# Fitting an antibody to a charged surface of Cas2

The site on bacterial CRISPR-associated endoribonuclease Cas2 posed a problem of mixed chemistry: acidic, basic and aromatic side chains lay close together. A binder covering such a surface must compensate for the water it strips from charged groups while also fitting the nonpolar patches. Here the binder was an antibody Fv. All structures and binding effects below were computed, and none was measured.

Target sequence: MRHLICYDIEEDKVRARLVKLLEAYGVRIQYSVFEFNLSKARWTDLKLNLKEKGFLDGSISIVIYPLSAEAYELVERYGAASIWDEGDMVFD

Starting antibody: VH: QVQLVQSGAEVKKPGASVKVSCKASGFIFTHHYMHWVRQAPGQRLEWMGWINPKSGKTIYDAKFQGRVTITRDTSASTAYMELSSLRSEDTAVYYCARTGLSSSELVVWGQGTLVTVSS VL: DIVMTQSPDSLAVSLGERATINCKSSQSLLDKQFNDSELAWYQQKPGQPPKLLIYWATSRESGVPDRFSGSGSGTDFTLTISSLQAEDVAVYYCKQDYNGNTFGGGTKVEIK

In silico complex, binder last:
């Protein structure tokens, strides 16, 4: 299952805690955007972890976009080399 | 390309003030806290405070509260540290440092600014 | 205030040998919600700014060689250099940011 998580967090320690959690499951593709390709079980675990750590209670700005397989095949990527994942998400 | 460039060395007399600048390039200035850290000759590193460049909120170490003022100009991507009522023990190298992408630790450092306080 | 105490003050190690640096805090640095400790390790060479090596006691910063490792939790922490290289000659500082920010006194590492 593929998802994007986007966030806007001003407080540096709060943002660093979220980033550590997200890096265990997915890859940063922009400053405040992570992409995920997880089994249903691992996605459920991530969502539970986000909730338990207080990231889903409205105290921060966080948006989760589910991506269908069809939508994901239509993704376009522009720009030079990055620190992106070694997986299929980075070709440039 | 990611870098912090500080203003040049300064010589000050006791009782004066100093304002050190820290110009950022190669990253989005408002996405990272900026810290100030000093080091007197032969001494340990000493944390002075931080600024959130987006809001302008600051926190200072109690040792410097009342003497330090950290500011920024977002249009110039520049942070500033001003230290007033200078004493000889304020002679140090002053660093600006930006937090990283994966932690709140100090990943990108300026080159340092020597401030000498002498009569 | 949290006091950070490093030992030893200086250390001489032969090339390729293990270097071990200790840091002790006056109170626990453990964040129980995230189960990590708010402790970092920095390297400083003469005339240079510090360089981050380890954060959250055990996490290696990007680009740091894997011969550097951090261990410990709570109040007692260790930086280990598994095989000392010539370029590792520096002063090493621990830093807490559990409450404010406090650096340790530093440990100078030299070639024996």
């Amino acid at each position: 299952m593929r998802h994007l998580i986007c966030y806007d967090i001003e407080e540096d320690k709060v943002r660093a805690r979220l980033v550590k959690l997200l890096e265990a499951y997915g890859v940063r593709i922009q400053y405040s955007v992570f992409e995920f390709n997880l089994s249903k079980a691992r996605w459920t675990d991530l969502k539970l972890n986000l909730k338990e750590k207080g990231f889903l209670d409205g105290s921060i700005s966080i948006v989760i976009y589910p991506l269908s397989a069809e939508a994901y095949e239509l993704v376009e990527r522009y720009g030079a080399a990055s620190i992106w994942d070694e997986g299929d998400m980075v070709f440039d | 390309q990611v870098q912090l460039v500080q203003s040049g060395a300064e010589v000050k007399k006791p009782g004066a003030s100093v304002k050190v600048s820290c110009k950022a390039s190669g990253f989005i200035f408002t996405h990272h806290y900026m810290h100030w850290v000093r080091q007197a000759p032969g001494q340990r590193l000493e944390w002075m405070g931080w600024i959130n460049p987006k809001s302008g909120k600051t926190i200072y170490d109690a040792k410097f509260q009342g003497r330090v003022t950290i500011t920024r100009d977002t249009s110039a991507s520049t942070a500033y540290m001003e230290l007033s009522s200078l004493r000889s023990e304020d002679t140090a190298v002053y660093y600006c440092a930006r937090t990283g992408l994966s932690s709140s630790e100090l990943v990108v450092w300026g080159q340092g600014t020597l401030v000498t306080v002498s009569s | 205030d949290i006091v950070m105490t490093q030992s030893p003050d200086s250390l001489a190690v032969s090339l390729g040998e293990r270097a071990t640096i200790n840091c002790k805090s006056s109170q626990s640095l453990l964040d129980k919600q995230f189960n990590d400790s708010e402790l970092a390790w920095y390297q400083q060479k003469p005339g240079q700014p510090p360089k981050l090596l380890i954060y959250w006691a055990t996490s290696r910063e990007s680009g740091v060689p894997d011969r550097f490792s951090g261990s410990g939790s709570g109040t007692d922490f260790t930086l280990t250099i598994s095989s000392l290289q010539a370029e590792d000659v520096a002063v090493y500082y621990c830093k807490q940011d559990y409450n404010g920010n406090t650096f340790g006194g530093g440990t100078k590492v030299e070639i024996k």

Numbering is sequential along each chain and follows no antibody scheme. Each mutant was compared with its parent, the best design up to that point.

## Light-chain phenylalanine 34 to threonine

Changing light-chain phenylalanine 34 to threonine was predicted to destabilize the complex severely. The ring, in CDR-L1, had rested against target Arg17, Lys53 and Phe55. The mutant could not be placed reliably, but a small polar side chain probably left that patch uncovered.

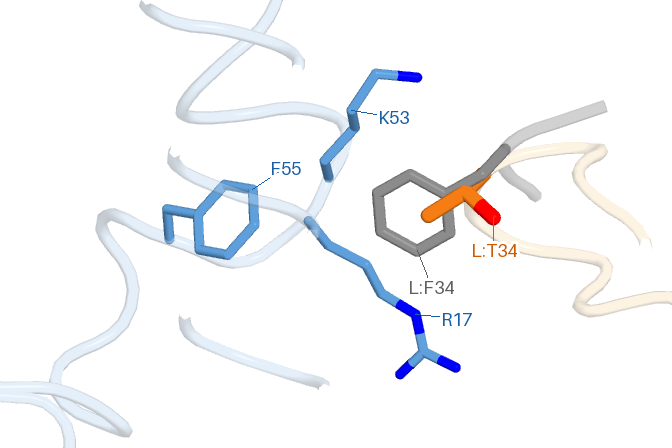
Light-chain phenylalanine 34 (gray) to threonine (orange), with target Arg17, Lys53 and Phe55 in blue. The close-ups each come from a single predicted structure, whose polar contacts are dashed; the text goes by what most predictions agree on, which may be fewer bonds.

## Light-chain phenylalanine 34 to lysine and aspartate 36 to tryptophan

With light-chain phenylalanine 34 changed to lysine and aspartate 36 to tryptophan, the mutant ranked far worse, and its pose was uncertain. It gave up both the ring and a salt bridge to target Arg17, and added positive charge near basic residues. Either substitution could have been responsible.

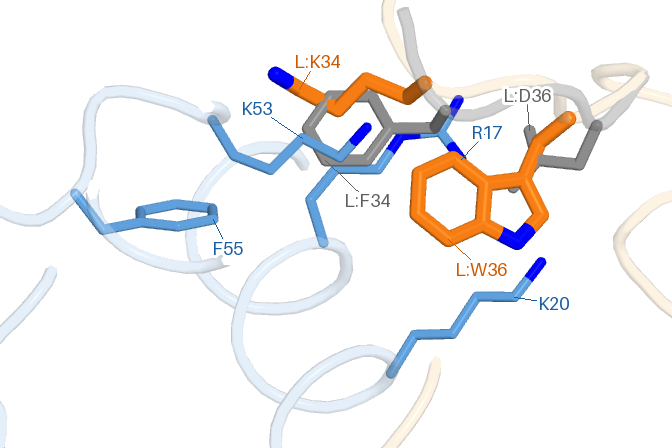
Light-chain phenylalanine 34 to lysine and aspartate 36 to tryptophan, overlaid on the parent's pose, with target Arg17, Lys20, Lys53 and Phe55.

## Heavy-chain threonine 99 to glutamine and light-chain aspartate 97 to serine

Heavy-chain threonine 99 to glutamine, paired with light-chain aspartate 97 to serine, was computed to be highly unfavorable. The threonine had hydrogen-bonded to target Asp12, while the aspartate had bonded through its backbone to target Lys13. No dependable pose emerged to show which substitution mattered.

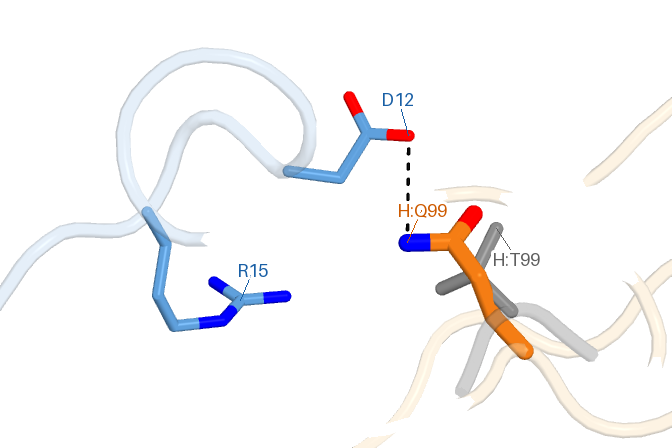
Heavy-chain threonine 99 to glutamine, with target Asp12 and Arg15.

## Light-chain aspartate 31 to asparagine

The mutant with light-chain aspartate 31 changed to asparagine ranked better and became the parent. A salt bridge from CDR-L1 to target Arg17 gave way to a glancing contact. Light-chain Asp36 and Glu38 had also paired with that arginine, so the extra charge may have cost more to desolvate than it returned.

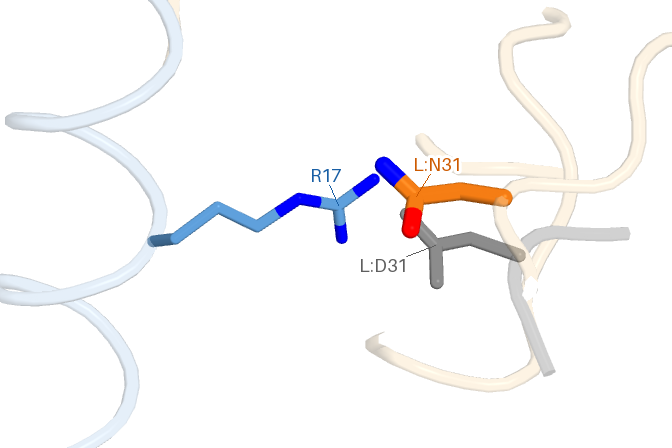
Light-chain aspartate 31 to asparagine, with target Arg17.

## Heavy-chain serine 104 to glycine and light-chain tyrosine 55 to tryptophan

Combining heavy-chain serine 104 to glycine with light-chain tyrosine 55 to tryptophan made the modelled interaction weaker. Glycine lost the serine's packing against target Asp12 and Lys13, and tryptophan lay against target Lys20 without the tyrosine's hydrogen bond. Gains elsewhere, including a salt bridge from heavy-chain Lys54 to target Asp8, apparently did not compensate.

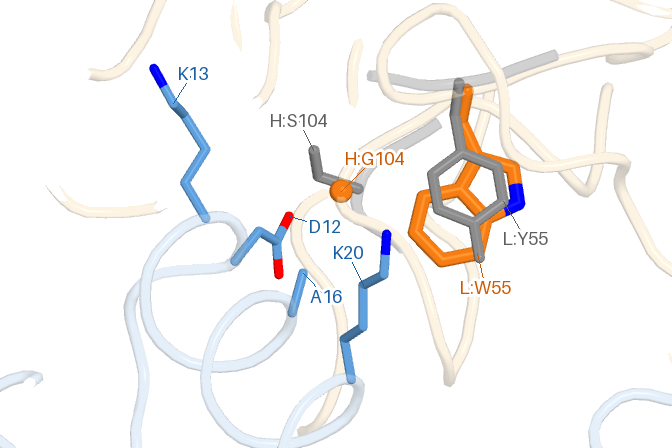
Heavy-chain serine 104 to glycine and light-chain tyrosine 55 to tryptophan, with target Asp12, Lys13, Ala16 and Lys20.

## Light-chain asparagine 99 to lysine

Light-chain asparagine 99 to lysine left the ranking essentially unchanged and was not kept. Neither side chain at this CDR-L3 position made lasting contact with the target.

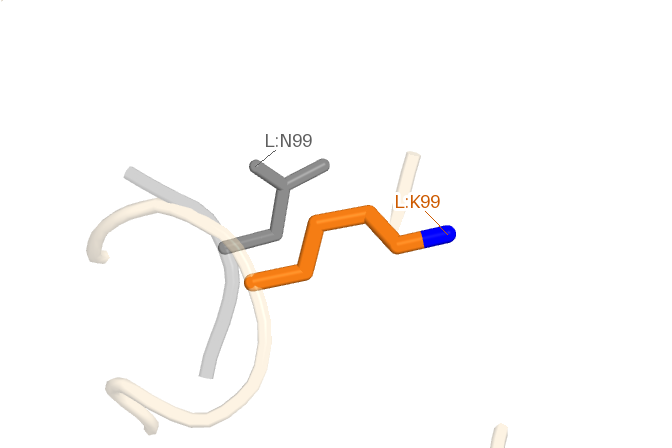
Light-chain asparagine 99 to lysine, with no target residue near enough to draw.

## Light-chain phenylalanine 34 to isoleucine

The substitution of light-chain phenylalanine 34 to isoleucine was computed to be unfavorable. No trustworthy pose was found, but the result suggested that hydrophobicity was not enough. A branched chain cannot offer the flat face that had met target Arg17 and Phe55.

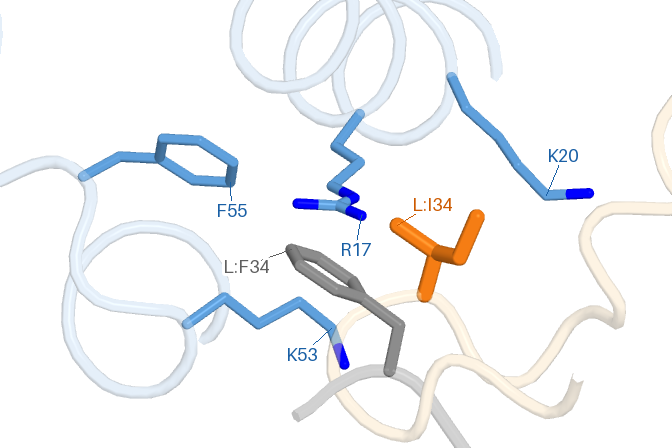
Light-chain phenylalanine 34 to isoleucine, with target Arg17, Lys20, Lys53 and Phe55.

## Light-chain tryptophan 56 to aspartate

Light-chain tryptophan 56 to aspartate was predicted to destabilize the complex, and left the pose in doubt. The CDR-L2 indole had covered Ala16, Arg17 and Lys20 on a target helix. Arginine and lysine have long carbon stems, and covering those was probably worth more than an opposite charge.

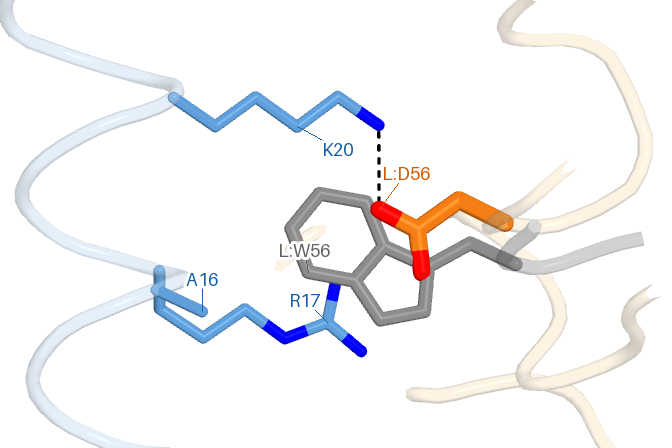
Light-chain tryptophan 56 to aspartate, with target Ala16, Arg17 and Lys20.

## Light-chain tyrosine 98 to tryptophan

Changing light-chain tyrosine 98 to tryptophan was computed to be roughly neutral, so the parent stayed. Both rings only grazed target Lys13 from CDR-L3.

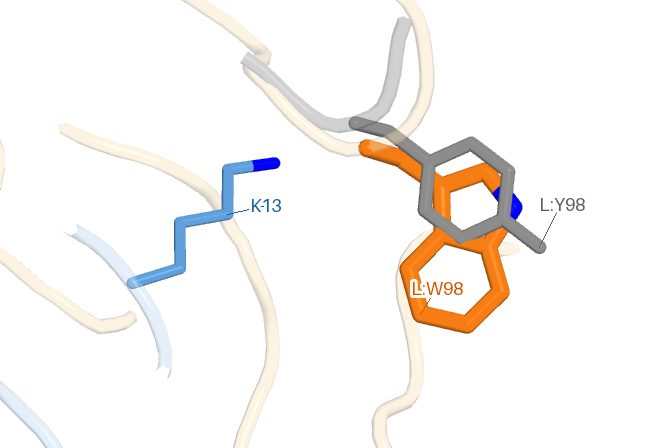
Light-chain tyrosine 98 to tryptophan, with target Lys13.

## Heavy-chain lysine 54 to aspartate and light-chain glutamine 33 to arginine

With heavy-chain lysine 54 changed to aspartate and light-chain glutamine 33 to arginine, the modelled interaction got stronger, and both were carried forward. In the parent, the CDR-H2 lysine had only brushed target Asp8, and the aspartate made no stable contact. The arginine preserved the glutamine's hydrogen bond to the backbone of target Lys53. Meanwhile, target Lys13 gained a salt bridge with light-chain Glu38 and lost packing with light-chain Asp97. That bridge may have helped, but neither substitution could be credited alone.

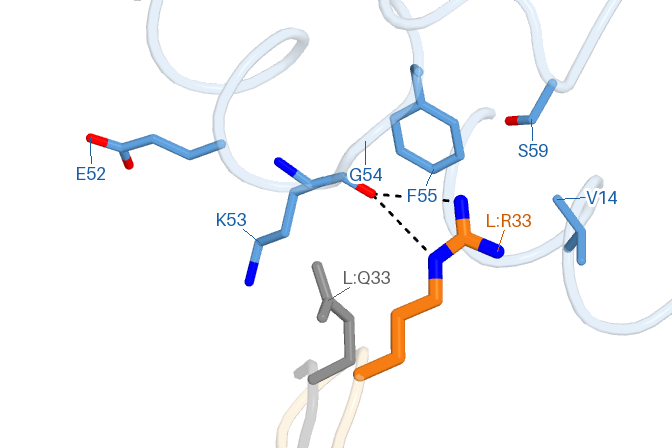
Light-chain glutamine 33 to arginine, with target Glu52, Lys53, Gly54 and Phe55.

## Heavy-chain serine 104 to arginine

Heavy-chain serine 104 to arginine ranked far worse. The arginine formed a salt bridge with target Asp12 but lost the serine's packing against target Lys13, and heavy-chain Leu101 lost contacts with target Tyr31 and Glu86. The bulky side chain probably shifted CDR-H3, at a cost one ion pair could not repay.

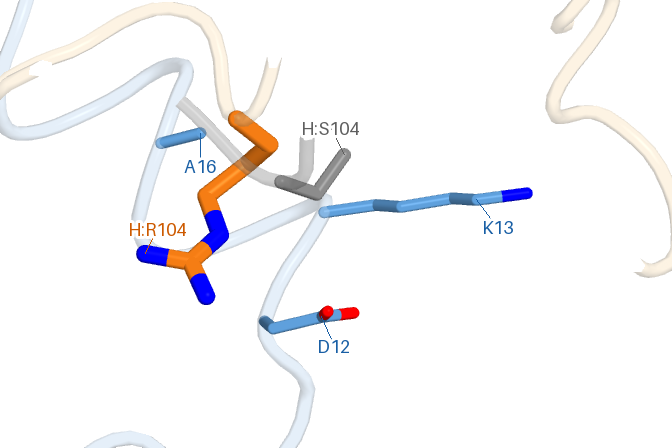
Heavy-chain serine 104 to arginine, with target Asp12, Lys13 and Ala16.

## Heavy-chain glycine 100 to histidine and light-chain arginine 33 to leucine

Heavy-chain glycine 100 to histidine with light-chain arginine 33 to leucine ranked about level with the parent and was set aside. The histidine settled against target Glu86, and the leucine's backbone bonded to target Lys53. Heavy-chain Leu101 lost contacts with target Arg28, Trp84 and Asp85, so gains and losses may have cancelled.

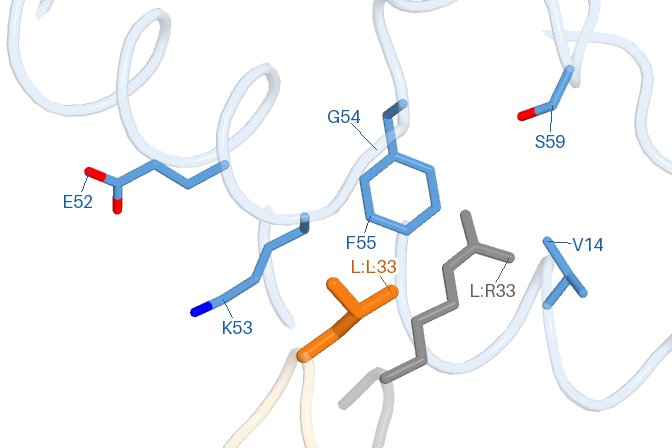
Light-chain arginine 33 to leucine, with target Glu52, Lys53, Gly54 and Phe55.

## Light-chain phenylalanine 34 to tryptophan

Light-chain phenylalanine 34 to tryptophan made little difference to the modelled interaction and was not adopted. The indole retained target Arg17 and Phe55 and also reached Leu21 and Lys53, although light-chain Glu38 lost its bridge to target Lys13. Unlike threonine and isoleucine, tryptophan was tolerated, pointing to a preference for an aromatic ring.

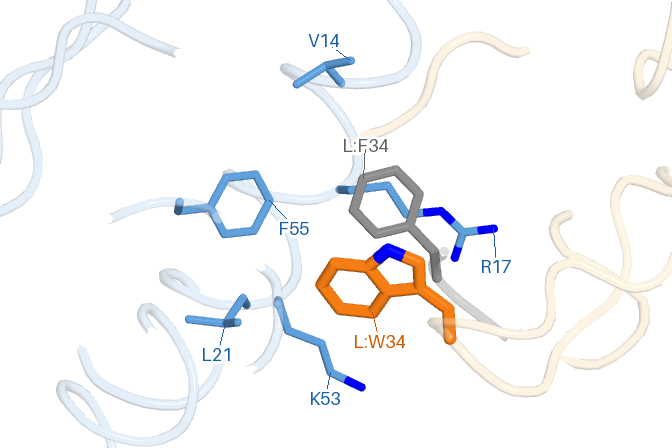
Light-chain phenylalanine 34 to tryptophan, with target Arg17, Leu21, Lys53 and Phe55.

## Heavy-chain valine 107 to aspartate

Heavy-chain valine 107 to aspartate was predicted to stabilize the complex, and this mutant became the parent. The valine had leaned on target Glu86, whereas the aspartate had no persistent partner on the target. Heavy-chain Thr99 regained a hydrogen bond to target Asp12, while heavy-chain Leu101 lost contacts with target Arg28 and Glu86. CDR-H3 may have resettled, but the contacts did not clearly explain the gain.

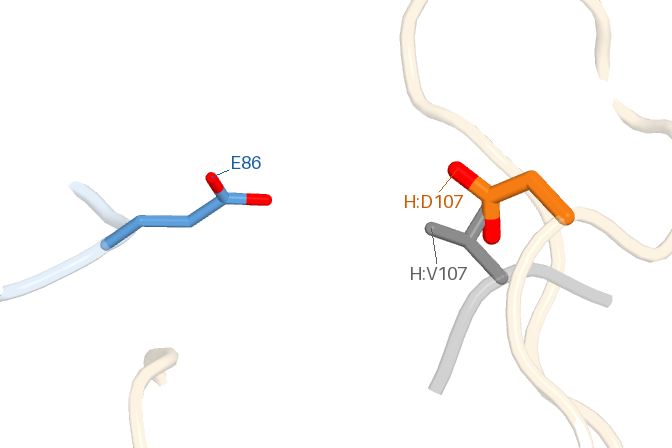
Heavy-chain valine 107 to aspartate, with target Glu86.

## Heavy-chain isoleucine 28 to threonine

Changing heavy-chain isoleucine 28 to threonine scarcely moved the ranking, and the parent was retained. Only faint contacts from CDR-H1 to target Ile83, Trp84 and Asp85 disappeared.

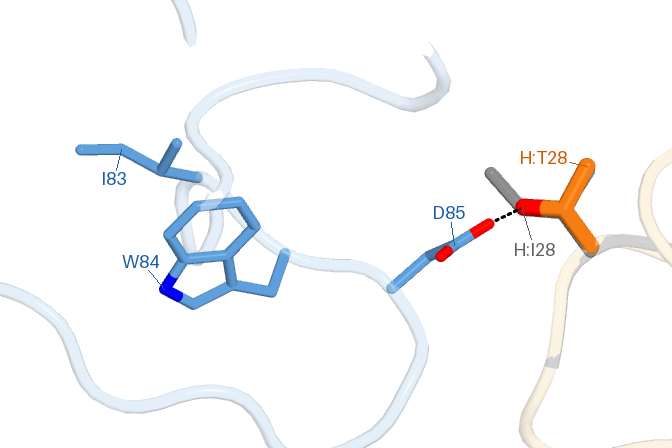
Heavy-chain isoleucine 28 to threonine, with target Ile83, Trp84 and Asp85.

## Heavy-chain serine 103 to threonine

Heavy-chain serine 103 to threonine was computed to be about neutral and was not kept. Both residues skimmed target Ala16. Neighboring heavy-chain Ser102 traded a hydrogen bond to target Glu23 for one to target Lys20, plus some packing, in what seemed an even exchange.

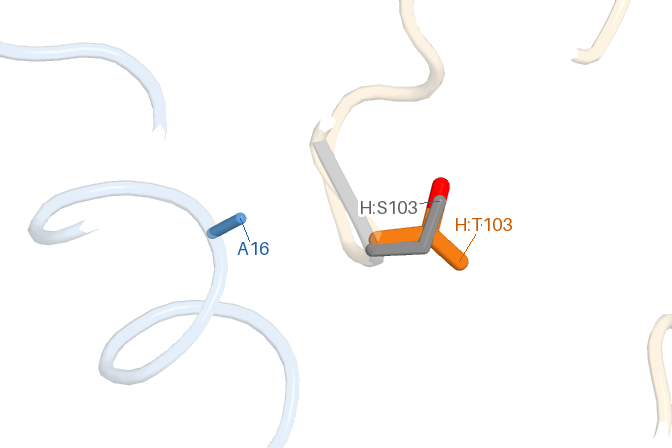
Heavy-chain serine 103 to threonine, with target Ala16.

## Light-chain tyrosine 55 to leucine

When light-chain tyrosine 55 was changed to leucine, the modelled interaction got weaker. This framework tyrosine had hydrogen-bonded to target Lys20, while leucine held no steady contact. The earlier mutant with tryptophan here had also lost that bond, consistent with a role for the hydroxyl.

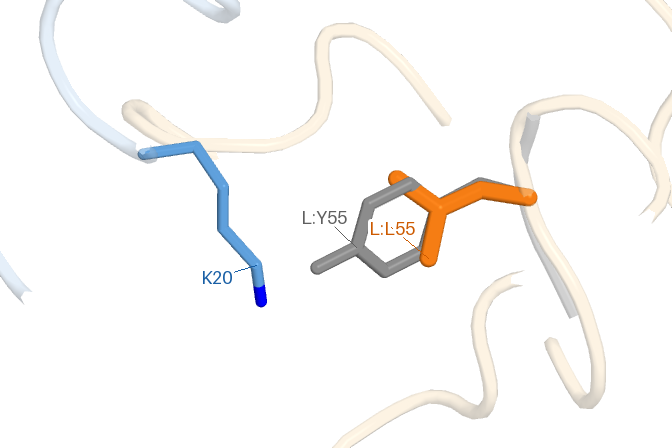
Light-chain tyrosine 55 to leucine, with target Lys20.

## The resulting design

The best design combined light-chain aspartate 31 to asparagine and glutamine 33 to arginine with heavy-chain lysine 54 to aspartate and valine 107 to aspartate. It ranked far better than the starting antibody, and its interface was predicted with moderate confidence.

Final antibody: VH: QVQLVQSGAEVKKPGASVKVSCKASGFIFTHHYMHWVRQAPGQRLEWMGWINPDSGKTIYDAKFQGRVTITRDTSASTAYMELSSLRSEDTAVYYCARTGLSSSELDVWGQGTLVTVSS VL: DIVMTQSPDSLAVSLGERATINCKSSQSLLNKRFNDSELAWYQQKPGQPPKLLIYWATSRESGVPDRFSGSGSGTDFTLTISSLQAEDVAVYYCKQDYNGNTFGGGTKVEIK

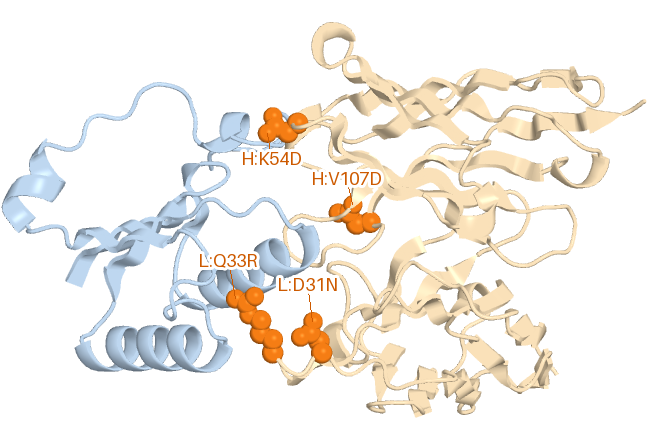
The final complex, with the target pale blue, the antibody pale orange and the substituted side chains as orange spheres.

## What this target wants from a binder

The predictions favored aromatic side chains against the target's basic face. On the light chain, that meant phenylalanine or tryptophan at 34 against target Arg17 and Phe55, Trp56 across the helix, and Tyr55 bonding to target Lys20. Light-chain Asp36 and Glu38 supplied salt bridges to target Arg17, though neither was tested alone, and neutral asparagine was preferred to another acid at light-chain 31.

On the heavy chain, the predictions favored aspartate over valine at 107 and a small serine at 104 beside target Asp12. Support for heavy-chain Thr99 and Asp54 and for light-chain Arg33 and Asp97 came only from paired substitutions.

The changes to avoid were removing the light-chain contact rings, giving up the hydroxyl aimed at target Lys20, and crowding heavy-chain 104, even when the replacement offered a complementary charge.